User: The target is a DUF4143 domain-containing protein from the Bacteroidota/Chlorobiota group, and the binder is a nanobody.
Target sequence: MLENIKKSEVLKNLLISLALQIGGEVTYHELSNRLGINKLTVQKYIDLLEQSFIIFRLYSFSRNLRNELTKSVKIYFFDCGIRNSLIQNYNPLDIRQDKGMLWENFCVAERIKYLHNSGKKVNSYFWRTYDQKEVDYIEQASGKISGYEFKYSKDANEKAVEIFKSTYNAEIKVVSKESYEEFLMGEV
Starting nanobody: QVQLVESGGGVVQPGRSLRLSCAASGSTLVILGMGWYRQAPGKQRELVASIRYSGSRPNYADSVKGRFTISRDNSKNTMYLQMNSLKPEDTAVYYCYAVVLELSDNDKLENEQYWGQGTQVTVSS

Folding the sequences together gives this model.
Amino acid sequence: MLENIKKSEVLKNLLISLALQIGGEVTYHELSNRLGINKLTVQKYIDLLEQSFIIFRLYSFSRNLRNELTKSVKIYFFDCGIRNSLIQNYNPLDIRQDKGMLWENFCVAERIKYLHNSGKKVNSYFWRTYDQKEVDYIEQASGKISGYEFKYSKDANEKAVEIFKSTYNAEIKVVSKESYEEFLMGEV
Amino acid sequence: QVQLVESGGGVVQPGRSLRLSCAASGSTLVILGMGWYRQAPGKQRELVASIRYSGSRPNYADSVKGRFTISRDNSKNTMYLQMNSLKPEDTAVYYCYAVVLELSDNDKLENEQYWGQGTQVTVSS
Repeated sequence: MLENIKKSEVLKNLLISLALQIGGEVTYHELSNRLGINKLTVQKYIDLLEQSFIIFRLYSFSRNLRNELTKSVKIYFFDCGIRNSLIQNYNPLDIRQDKGMLWENFCVAERIKYLHNSGKKVNSYFWRTYDQKEVDYIEQASGKISGYEFKYSKDANEKAVEIFKSTYNAEIKVVSKESYEEFLMGEV
Repeated sequence: QVQLVESGGGVVQPGRSLRLSCAASGSTLVILGMGWYRQAPGKQRELVASIRYSGSRPNYADSVKGRFTISRDNSKNTMYLQMNSLKPEDTAVYYCYAVVLELSDNDKLENEQYWGQGTQVTVSS
């Protein structure tokens, strides 16, 4: 009983930490240090949360460049309402980048649900290099690689986009409030 | 370890309104949903209304549809039941109810159920 109360508090603190950095990249080592708990325990609890459909992970896509970051994950919530409830006491004013991260989480979560419900066999990732080039979301299916950027205000990282396109011979689309429905239900 | 505290019950005349509150406190991982049950003397406990913690699809018993509204305060762990056009047959003890995701002894996440002490609603002329 007391041991389970302590475990539940640790798991809750992990979940709050993930909610505060929604859509952000993190390593298990970083979470371990932030929370003061063993890295294997972090991995176990993240597995439990994913198995319960509270969160899901995207891993970094890496095939061709040695400077591609491969140890971090992006963690999203399947239900943004649950995420918001976890941090409701931490939101004094929300005119920050939080809207962009919530937008990204909504788009990715709804796309993942659509793909699962449609029975499509697609591997989903993000892409990041050590020199901070980034593409938000990658899909790979049957040798085809497609990239996506989620922009609340339509700003895109042109250099990262061009490097990814040339490296993988891939297209990148920007997903905005005006185009998101095409993304959510689009062809693989 | 969730504690549920109901308030807002009382004695009212038919046709009047009451608003029940249920405040959730204590340590929990995630509240998945909350709701209200009621039990009149000599009857079984029955569902009145329920809401998922996301707040997007309330469920109501047929006997209260259109008269009762369940809602949640997004900034608090508090649930409300607005009861309009009250009838004598609404007389009952109203219990708050929550479904919570908790970590079990076997390191599994399981649904657990918590109940409040109840608050009396009496509708009489």
The structures and the binding outcomes here are all computed by a model, not measured. Gain, loss or no change from a mutant with aspartate in place of Glu102, proline in place of Leu103, aspartate in place of Ser104 and threonine in place of Asp107?

Reply: Loss, by the prediction, so the starting design remains the baseline. Numbering simply runs along each chain. All four residues sit in the nanobody's CDR3 loop. In the baseline, Leu103 packs against the target's Lys7, and Asp107 forms salt bridges with the target's Lys7 and Lys44. Glu102 and Ser104 only graze Ser8 and Asn4. The mutant has no reliable predicted placement on the target, so none of these contacts can be counted on. Threonine has no charge to offer the lysines, and proline is rigid; either may contribute, but the four mutations can't be separated.

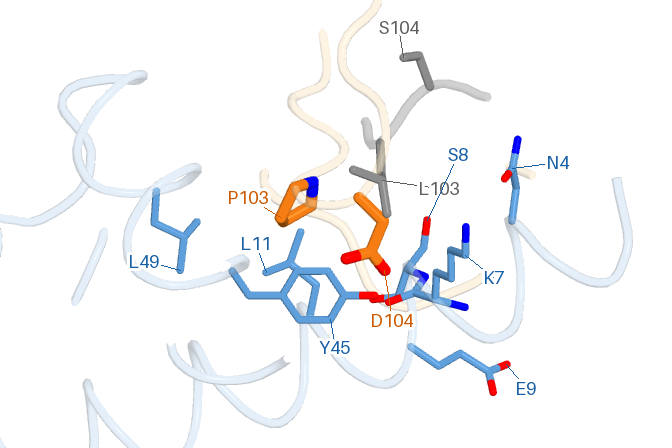
Proline in place of Leu103 and aspartate in place of Ser104, laid onto the earlier pose, with old side chains gray, new ones orange and target residues including Asn4, Lys7 and Ser8 blue. The close-ups each come from a single predicted structure, whose polar contacts are dashed; some don't hold up in repeat predictions, and the text doesn't count them.

User: Does putting serine in place of Thr28 and tyrosine in place of Leu29 do anything to binding at all?

Reply: Yes, it is predicted to weaken it, and the baseline stands. Both residues are in CDR1. Thr28 uses its backbone to hydrogen-bond the target's Lys12, while Leu29 packs among Leu11, Lys12 and Leu15 on a target helix. The model can't settle on a dependable pose for the mutant. Serine is a mild change, so the larger, partly polar tyrosine may be the poorer fit in that greasy spot, though the pair was only tried together.

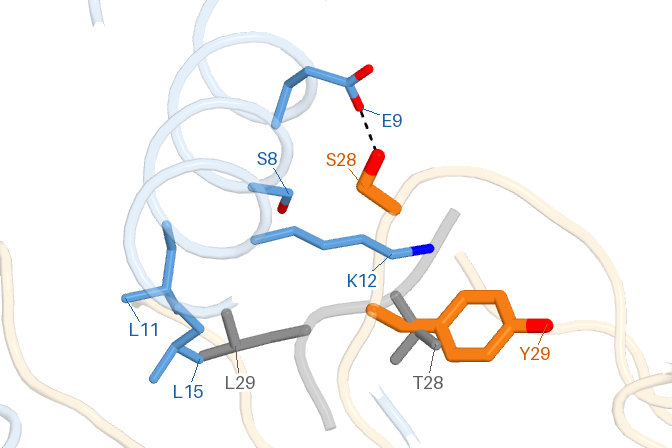
Serine in place of Thr28 and tyrosine in place of Leu29, near the target's Leu11, Lys12 and Leu15.

User: Does the mutant with glutamate in place of Leu29, glutamine in place of Asp105 and tyrosine in place of Asp107 bind the target less well than the baseline?

Reply: Yes, less well, according to the prediction, so nothing carries forward. Leu29 is the CDR1 residue packed on Leu11, Lys12 and Leu15. In CDR3, Asp105 hydrogen-bonds the target's Asn4, and Asp107 pairs with Lys7 and Lys44. Once more the modelled complex is too uncertain to read new contacts from. A plausible inference is that a charged glutamate is unwelcome beside two leucines, while tyrosine gives up the negative charge facing the lysines. Which mutation matters most stays open.

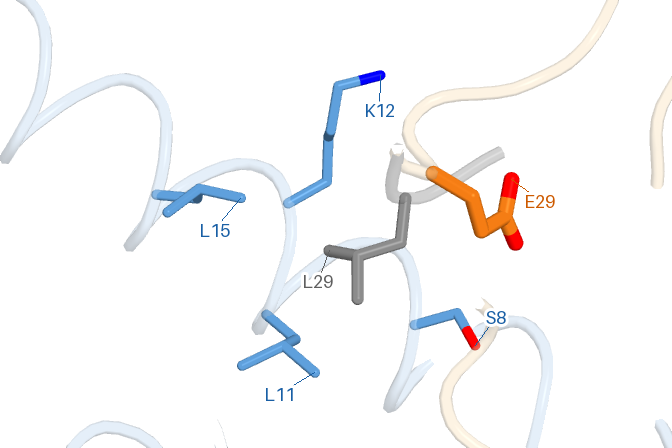
Glutamate in place of Leu29, laid onto the earlier pose beside the target's Leu11, Lys12 and Leu15.

User: Should I expect glutamate in place of Asp105, threonine in place of Asp107 and phenylalanine in place of Leu109 to boost binding?

Reply: No, expect a decline; the baseline is unchanged. Leu109, in CDR3, packs on the target's Leu48, Leu49 and Ser52. Asp105 and Asp107 make the polar contacts with Asn4 and the two lysines. No trustworthy interface is predicted for the mutant. Glutamate keeps the charge of Asp105, so the lost charge at position 107 or the bulk of phenylalanine at 109 seems a likelier problem, but that is only an inference from a combined change.

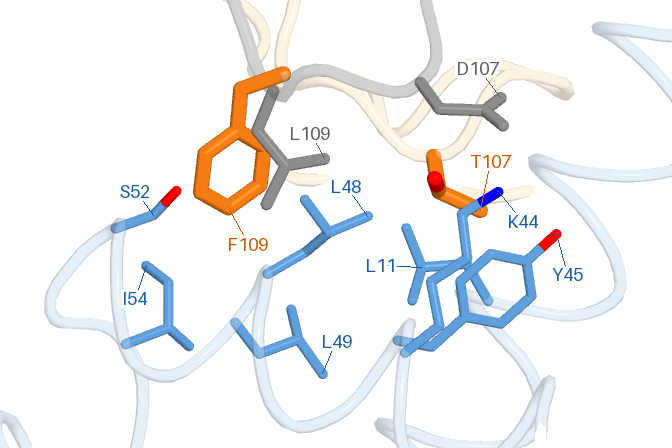
Phenylalanine in place of Leu109 and threonine in place of Asp107, laid onto the earlier pose near the target's Lys44, Leu48, Leu49 and Ser52.

User: Gain, loss or no change from aspartate in place of Leu101 and phenylalanine in place of Leu103?

Reply: Loss is the prediction, and the baseline stays put. These two CDR3 leucines touch different parts of the target: Leu101 packs on Ile54, in a loop, and Leu103 on Lys7, in a helix. With both replaced, the model doesn't find a pose it can stand behind. Aspartate puts a charge where a greasy side chain had met Ile54, which probably hurts. Phenylalanine is still hydrophobic but larger, and its share of the loss is unknown.

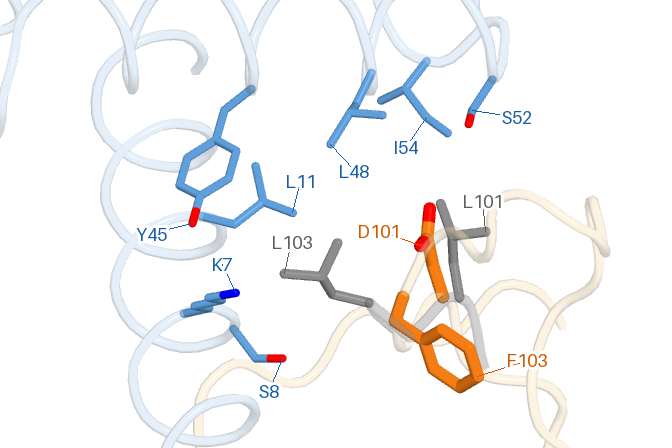
Aspartate in place of Leu101 and phenylalanine in place of Leu103, laid onto the earlier pose around the target's Lys7, Leu48 and Ile54.

User: Does alanine in place of Ser54, together with isoleucine in place of Leu109, do anything to binding at all?

Reply: Yes, it is predicted to strengthen it, and this mutant becomes the baseline. Ser54, in CDR2, had only brushed the target's Asp79; Ala54 lightly meets Ser85 and Gln88 instead. In CDR3, Ile109 keeps Leu109's packing on Leu48, Leu49 and Ser52 and adds Leu11. Elsewhere, Leu29 gains packing on Ser8 and Val30 on Ser85 and Leu86, while Asp107 loses Lys44. The added hydrophobic packing may outweigh that lost salt bridge, though the two mutations can't be credited separately.

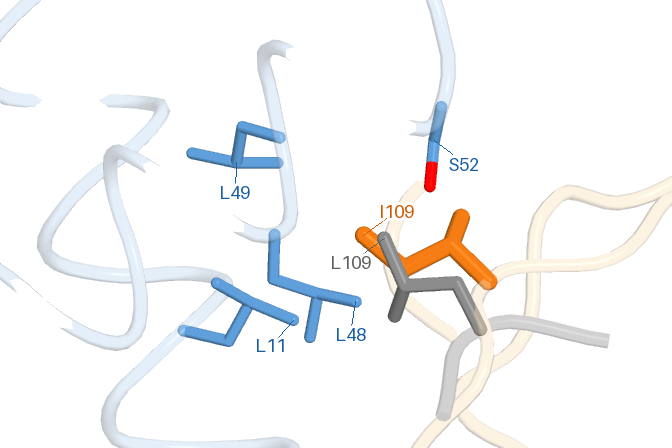
Isoleucine in place of Leu109, facing the target's Leu11, Leu48, Leu49 and Ser52.

User: Does the mutant with alanine in place of Gly33, isoleucine in place of Tyr53 and aspartate in place of Gly55 bind the target less well than the baseline?

Reply: No, it is predicted to bind better, and it takes over as the baseline. Gly33 (CDR1) and Gly55 (CDR2) have no steady target contact, and neither do their replacements. Tyr53, in CDR2, had hydrogen-bonded Asp79 and packed on Asp79, Gly81 and Ile82; Ile53 packs on Ser85 instead. Nearby, Ala54 now packs on Gly81 and hydrogen-bonds Ser85 through its backbone, and Ile109 reaches Ile54. The smaller side chain at 53 may allow a closer fit around Ala54, but the contacts don't show what each mutation contributes.

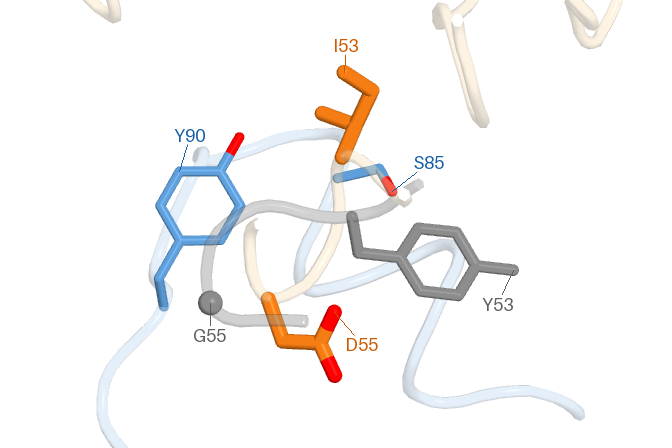
Isoleucine in place of Tyr53 and aspartate in place of Gly55, with the old binder laid onto the new pose near the target's Ser85 and Tyr90.

User: Should I expect threonine in place of Ile53, methionine in place of Ala54, proline in place of Leu103 and phenylalanine in place of Ile109 to boost binding?

Reply: No, expect a large decline, so the baseline is kept. The mutations strike two regions. In CDR2, Ile53 packs on Ser85, and Ala54 packs on Gly81 with a backbone hydrogen bond to Ser85. In CDR3, Leu103 packs on Lys7 and Leu11, and Ile109 on Leu48, Leu49, Ser52 and Ile54. None of this survives in a pose the model trusts. Methionine and phenylalanine are both bulkier than what they replace, so crowding is a reasonable suspicion, with no way to apportion the damage.

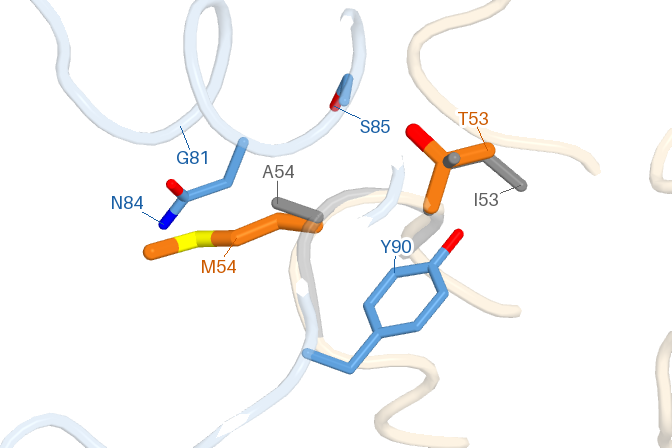
Methionine in place of Ala54 and threonine in place of Ile53, laid onto the earlier pose near the target's Gly81, Asn84 and Ser85.

User: Gain, loss or no change from asparagine in place of Val30 and leucine in place of Ile53?

Reply: A large loss, by the prediction, and the baseline holds. Val30, in CDR1, packs on the target's Ser85 and Leu86, and Ile53, in CDR2, also packs on Ser85. The mutant's placement is too unsure to show what replaces them. Asparagine is polar where valine had met Leu86, which probably costs something. Leucine is as greasy as isoleucine but differently branched, so if it contributes, shape is the likelier reason.

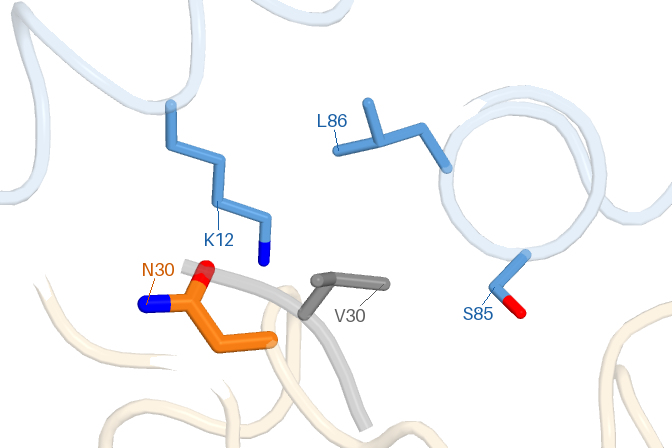
Asparagine in place of Val30, laid onto the earlier pose beside the target's Lys12, Ser85 and Leu86.

User: Does glycine in place of Ser27, glycine in place of Leu101 and threonine in place of Leu103 do anything to binding at all?

Reply: Yes, it is predicted to weaken it severely, and the baseline doesn't move. Ser27, in CDR1, only lightly meets the target's Ser8. The CDR3 leucines do more: Leu101 packs on Ile54 and Ile82, and Leu103 on Lys7 and Leu11. The model offers no dependable complex for the mutant. Glycine has no side chain to pack and threonine is smaller and more polar than leucine, so lost hydrophobic contact is the likely theme.

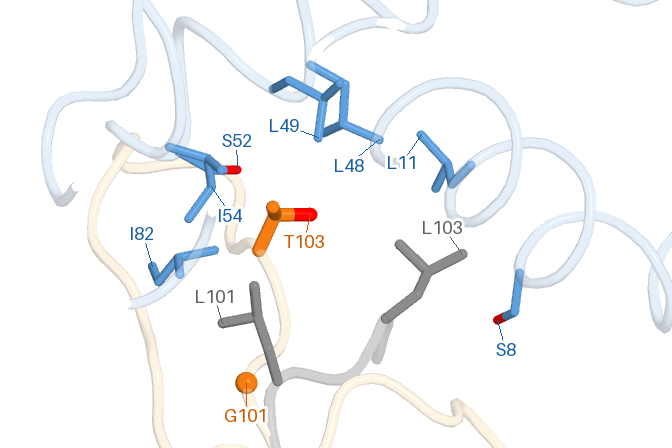
Threonine in place of Leu103 and glycine in place of Leu101, laid onto the earlier pose near the target's Leu11, Ile54 and Ile82.

User: Does the mutant with methionine in place of Val30, threonine in place of Asp55 and valine in place of Ile109 bind the target less well than the baseline?

Reply: Yes, far less well is the prediction, and the baseline remains. Val30 packs on Ser85 and Leu86, Ile109 on Leu48, Leu49, Ser52 and Ile54, while Asp55 has no steady contact with the target. No clear pose emerges for the mutant. All the side chains at 30 and 109 are hydrophobic, so greasiness alone evidently isn't enough; methionine's extra length or valine's smaller size may spoil the fit.

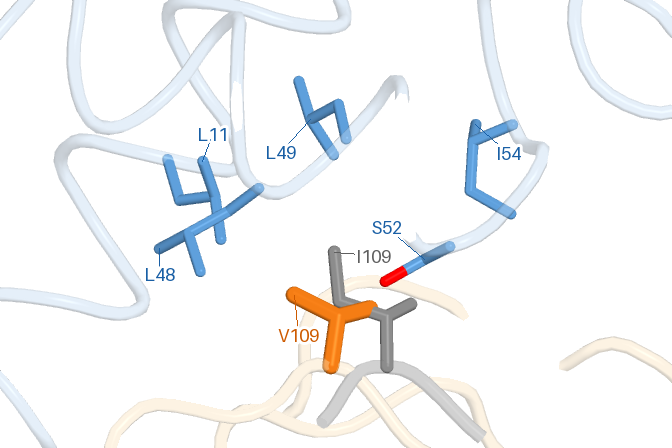
Valine in place of Ile109, near the target's Leu48, Leu49, Ser52 and Ile54.

User: Should I expect tyrosine in place of Val30 and valine in place of Ala54 to boost binding?

Reply: No, expect a large decline, with the baseline staying as it is. Val30 packs on the target's Ser85 and Leu86. Its CDR2 neighbour at the interface, Ala54, packs on Gly81 and hydrogen-bonds Ser85 through its backbone. With both changed, the predicted binding arrangement is no longer reliable. Each new side chain is larger than the old one, so crowding near Ser85 is a fair inference, though either mutation could be the main cause.

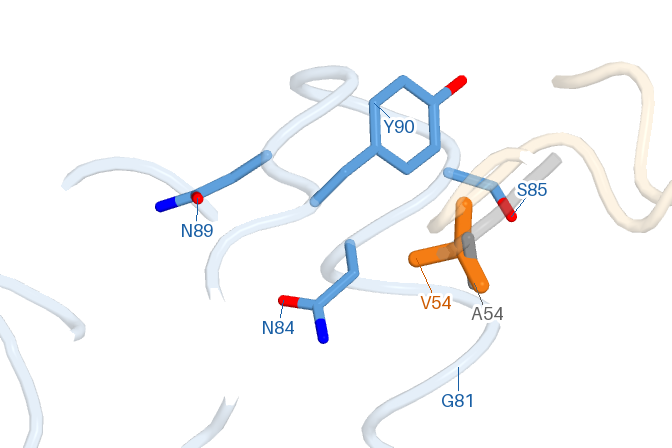
Valine in place of Ala54, laid onto the earlier pose near the target's Gly81, Asn84 and Ser85.

User: Gain, loss or no change from glycine in place of both Ile53 and Leu101?

Reply: A large loss is predicted, and the baseline is retained. Ile53 packs on the target's Ser85 from CDR2, and Leu101 packs on Ile54 and Ile82 from CDR3. Glycine removes both side chains, and the model can't place the mutant with any certainty. The likely reason is simply missing hydrophobic contact, but the result doesn't say which position matters more.

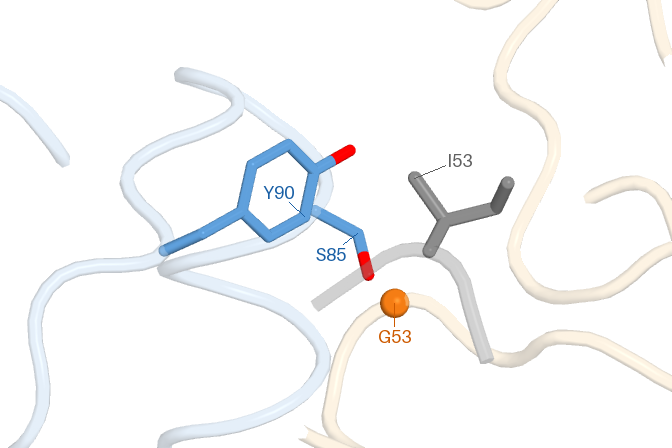
Glycine in place of Ile53, laid onto the earlier pose near the target's Ser85 and Tyr90.

User: Does alanine in place of Thr28 and serine in place of Asp107 do anything to binding at all?

Reply: Yes, it is predicted to weaken it, so the baseline is not replaced. Here the mutant's contacts can be read. Ala28 touches Lys12 as lightly as Thr28 did. Asp107's salt bridge with Lys7 disappears, and Ser107 merely grazes Leu48. The lost charge pair is the most visible difference and may explain the decline, but the mutation at 28 came with it.

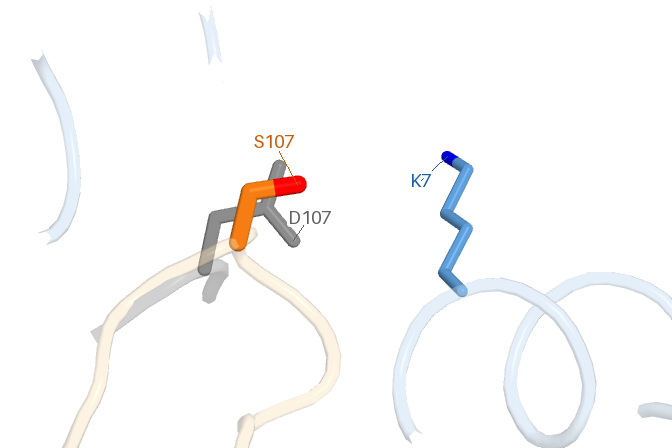
Serine in place of Asp107, with the target's Lys7.

User: Does the mutant with isoleucine in place of Thr28, isoleucine in place of Leu101, glycine in place of Asp107 and arginine in place of Asn111 bind the target less well than the baseline?

Reply: No, it is predicted to bind better, and it becomes the baseline. Ile28 lightly touches Ser8 and Lys12. Ile101 keeps the packing on Ile54 but not on Ile82. Gly107 gives up the salt bridge with Lys7, and Arg111 comes lightly against Asp79, where Asn111 had no steady contact. Away from the mutations, Ser27 hydrogen-bonds Asn4, and framework residue Asn74 hydrogen-bonds and packs on Asn89, while Leu29 loses Lys12. Those new polar contacts may compensate for the lost salt bridge, which evidently isn't indispensable. No single mutation earns the credit.

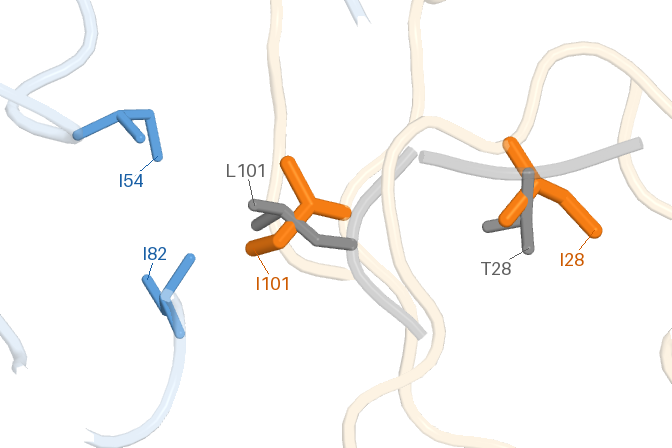
Isoleucine in place of Leu101 and isoleucine in place of Thr28, with the target's Ile54 and Ile82.

User: Should I expect phenylalanine in place of Ile31, isoleucine in place of Pro58 and threonine in place of Gln113 to boost binding?

Reply: No, expect no real change, so the baseline is kept. Ile31, in CDR1, barely meets the target's Ser85, and so does Phe31. Pro58 in CDR2 and Gln113 in CDR3 have no steady target contact before or after. Some contacts shift elsewhere: Ser27 now hydrogen-bonds the backbone of Asn4 and Ile5, and Ile101 packs on Ile82 again, but Leu103 loses its backbone hydrogen bond to Asn4. The likely reason for the even result is that the mutated positions do little at the interface.

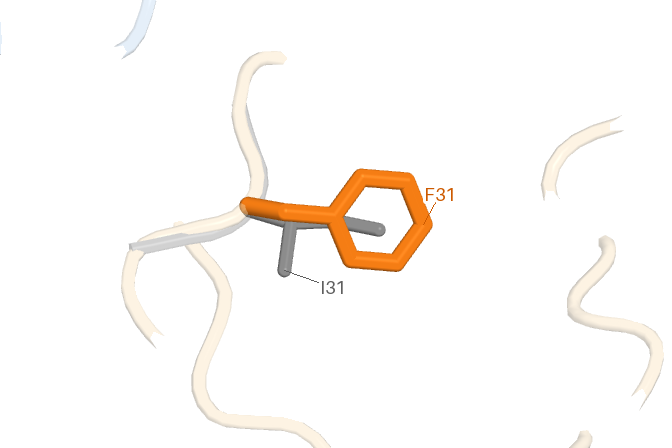
Phenylalanine in place of Ile31, with no target residue close enough to be drawn.

User: Which design is the best overall, then?

Reply: The one with Ile28, Ile101, Gly107 and Arg111, which also carries Ala33, Ile53, Ala54, Asp55 and Ile109 from the earlier gains. It is predicted to bind far better than the starting nanobody, though real binding remains untested.
Final nanobody: QVQLVESGGGVVQPGRSLRLSCAASGSILVILAMGWYRQAPGKQRELVASIRIADSRPNYADSVKGRFTISRDNSKNTMYLQMNSLKPEDTAVYYCYAVVIELSDNGKIEREQYWGQGTQVTVSS

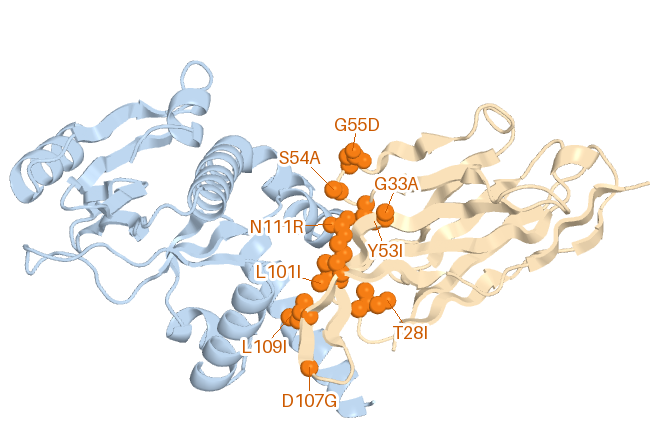
The whole final complex, with the target pale blue, the nanobody pale orange and the side chains that differ from the start shown as orange spheres.

User: What does this target want from a binder?

Reply: The predictions favor well-fitted hydrophobic side chains, supported by a few polar contacts. In CDR3, keep leucine at 103, against Lys7, Ser8 and Leu11; every mutant with proline, phenylalanine or threonine there declines. Keep isoleucine at 109, against Leu48, Leu49, Ser52 and Ile54, since mutants with phenylalanine or valine do worse. At 101, leucine or isoleucine can meet Ile54; avoid aspartate and glycine.

In CDR1, leucine at 29 suits the patch around Leu11 and Leu15, where tyrosine and glutamate accompany losses. Valine at 30 suits Ser85 and Leu86 better than asparagine, methionine or tyrosine appears to. In CDR2, favor isoleucine at 53 and small alanine at 54, and be wary of bulk at 54.

For polar support, the final model has Ser27 bonding Asn4, Ser56 bonding Gln88 and Asn74 bonding Asn89. The charge at 107 is less clear: threonine, tyrosine and serine accompany losses, yet glycine sits in the best design. Nearly all these mutations were tried in combination, so treat each preference as a lead rather than a rule.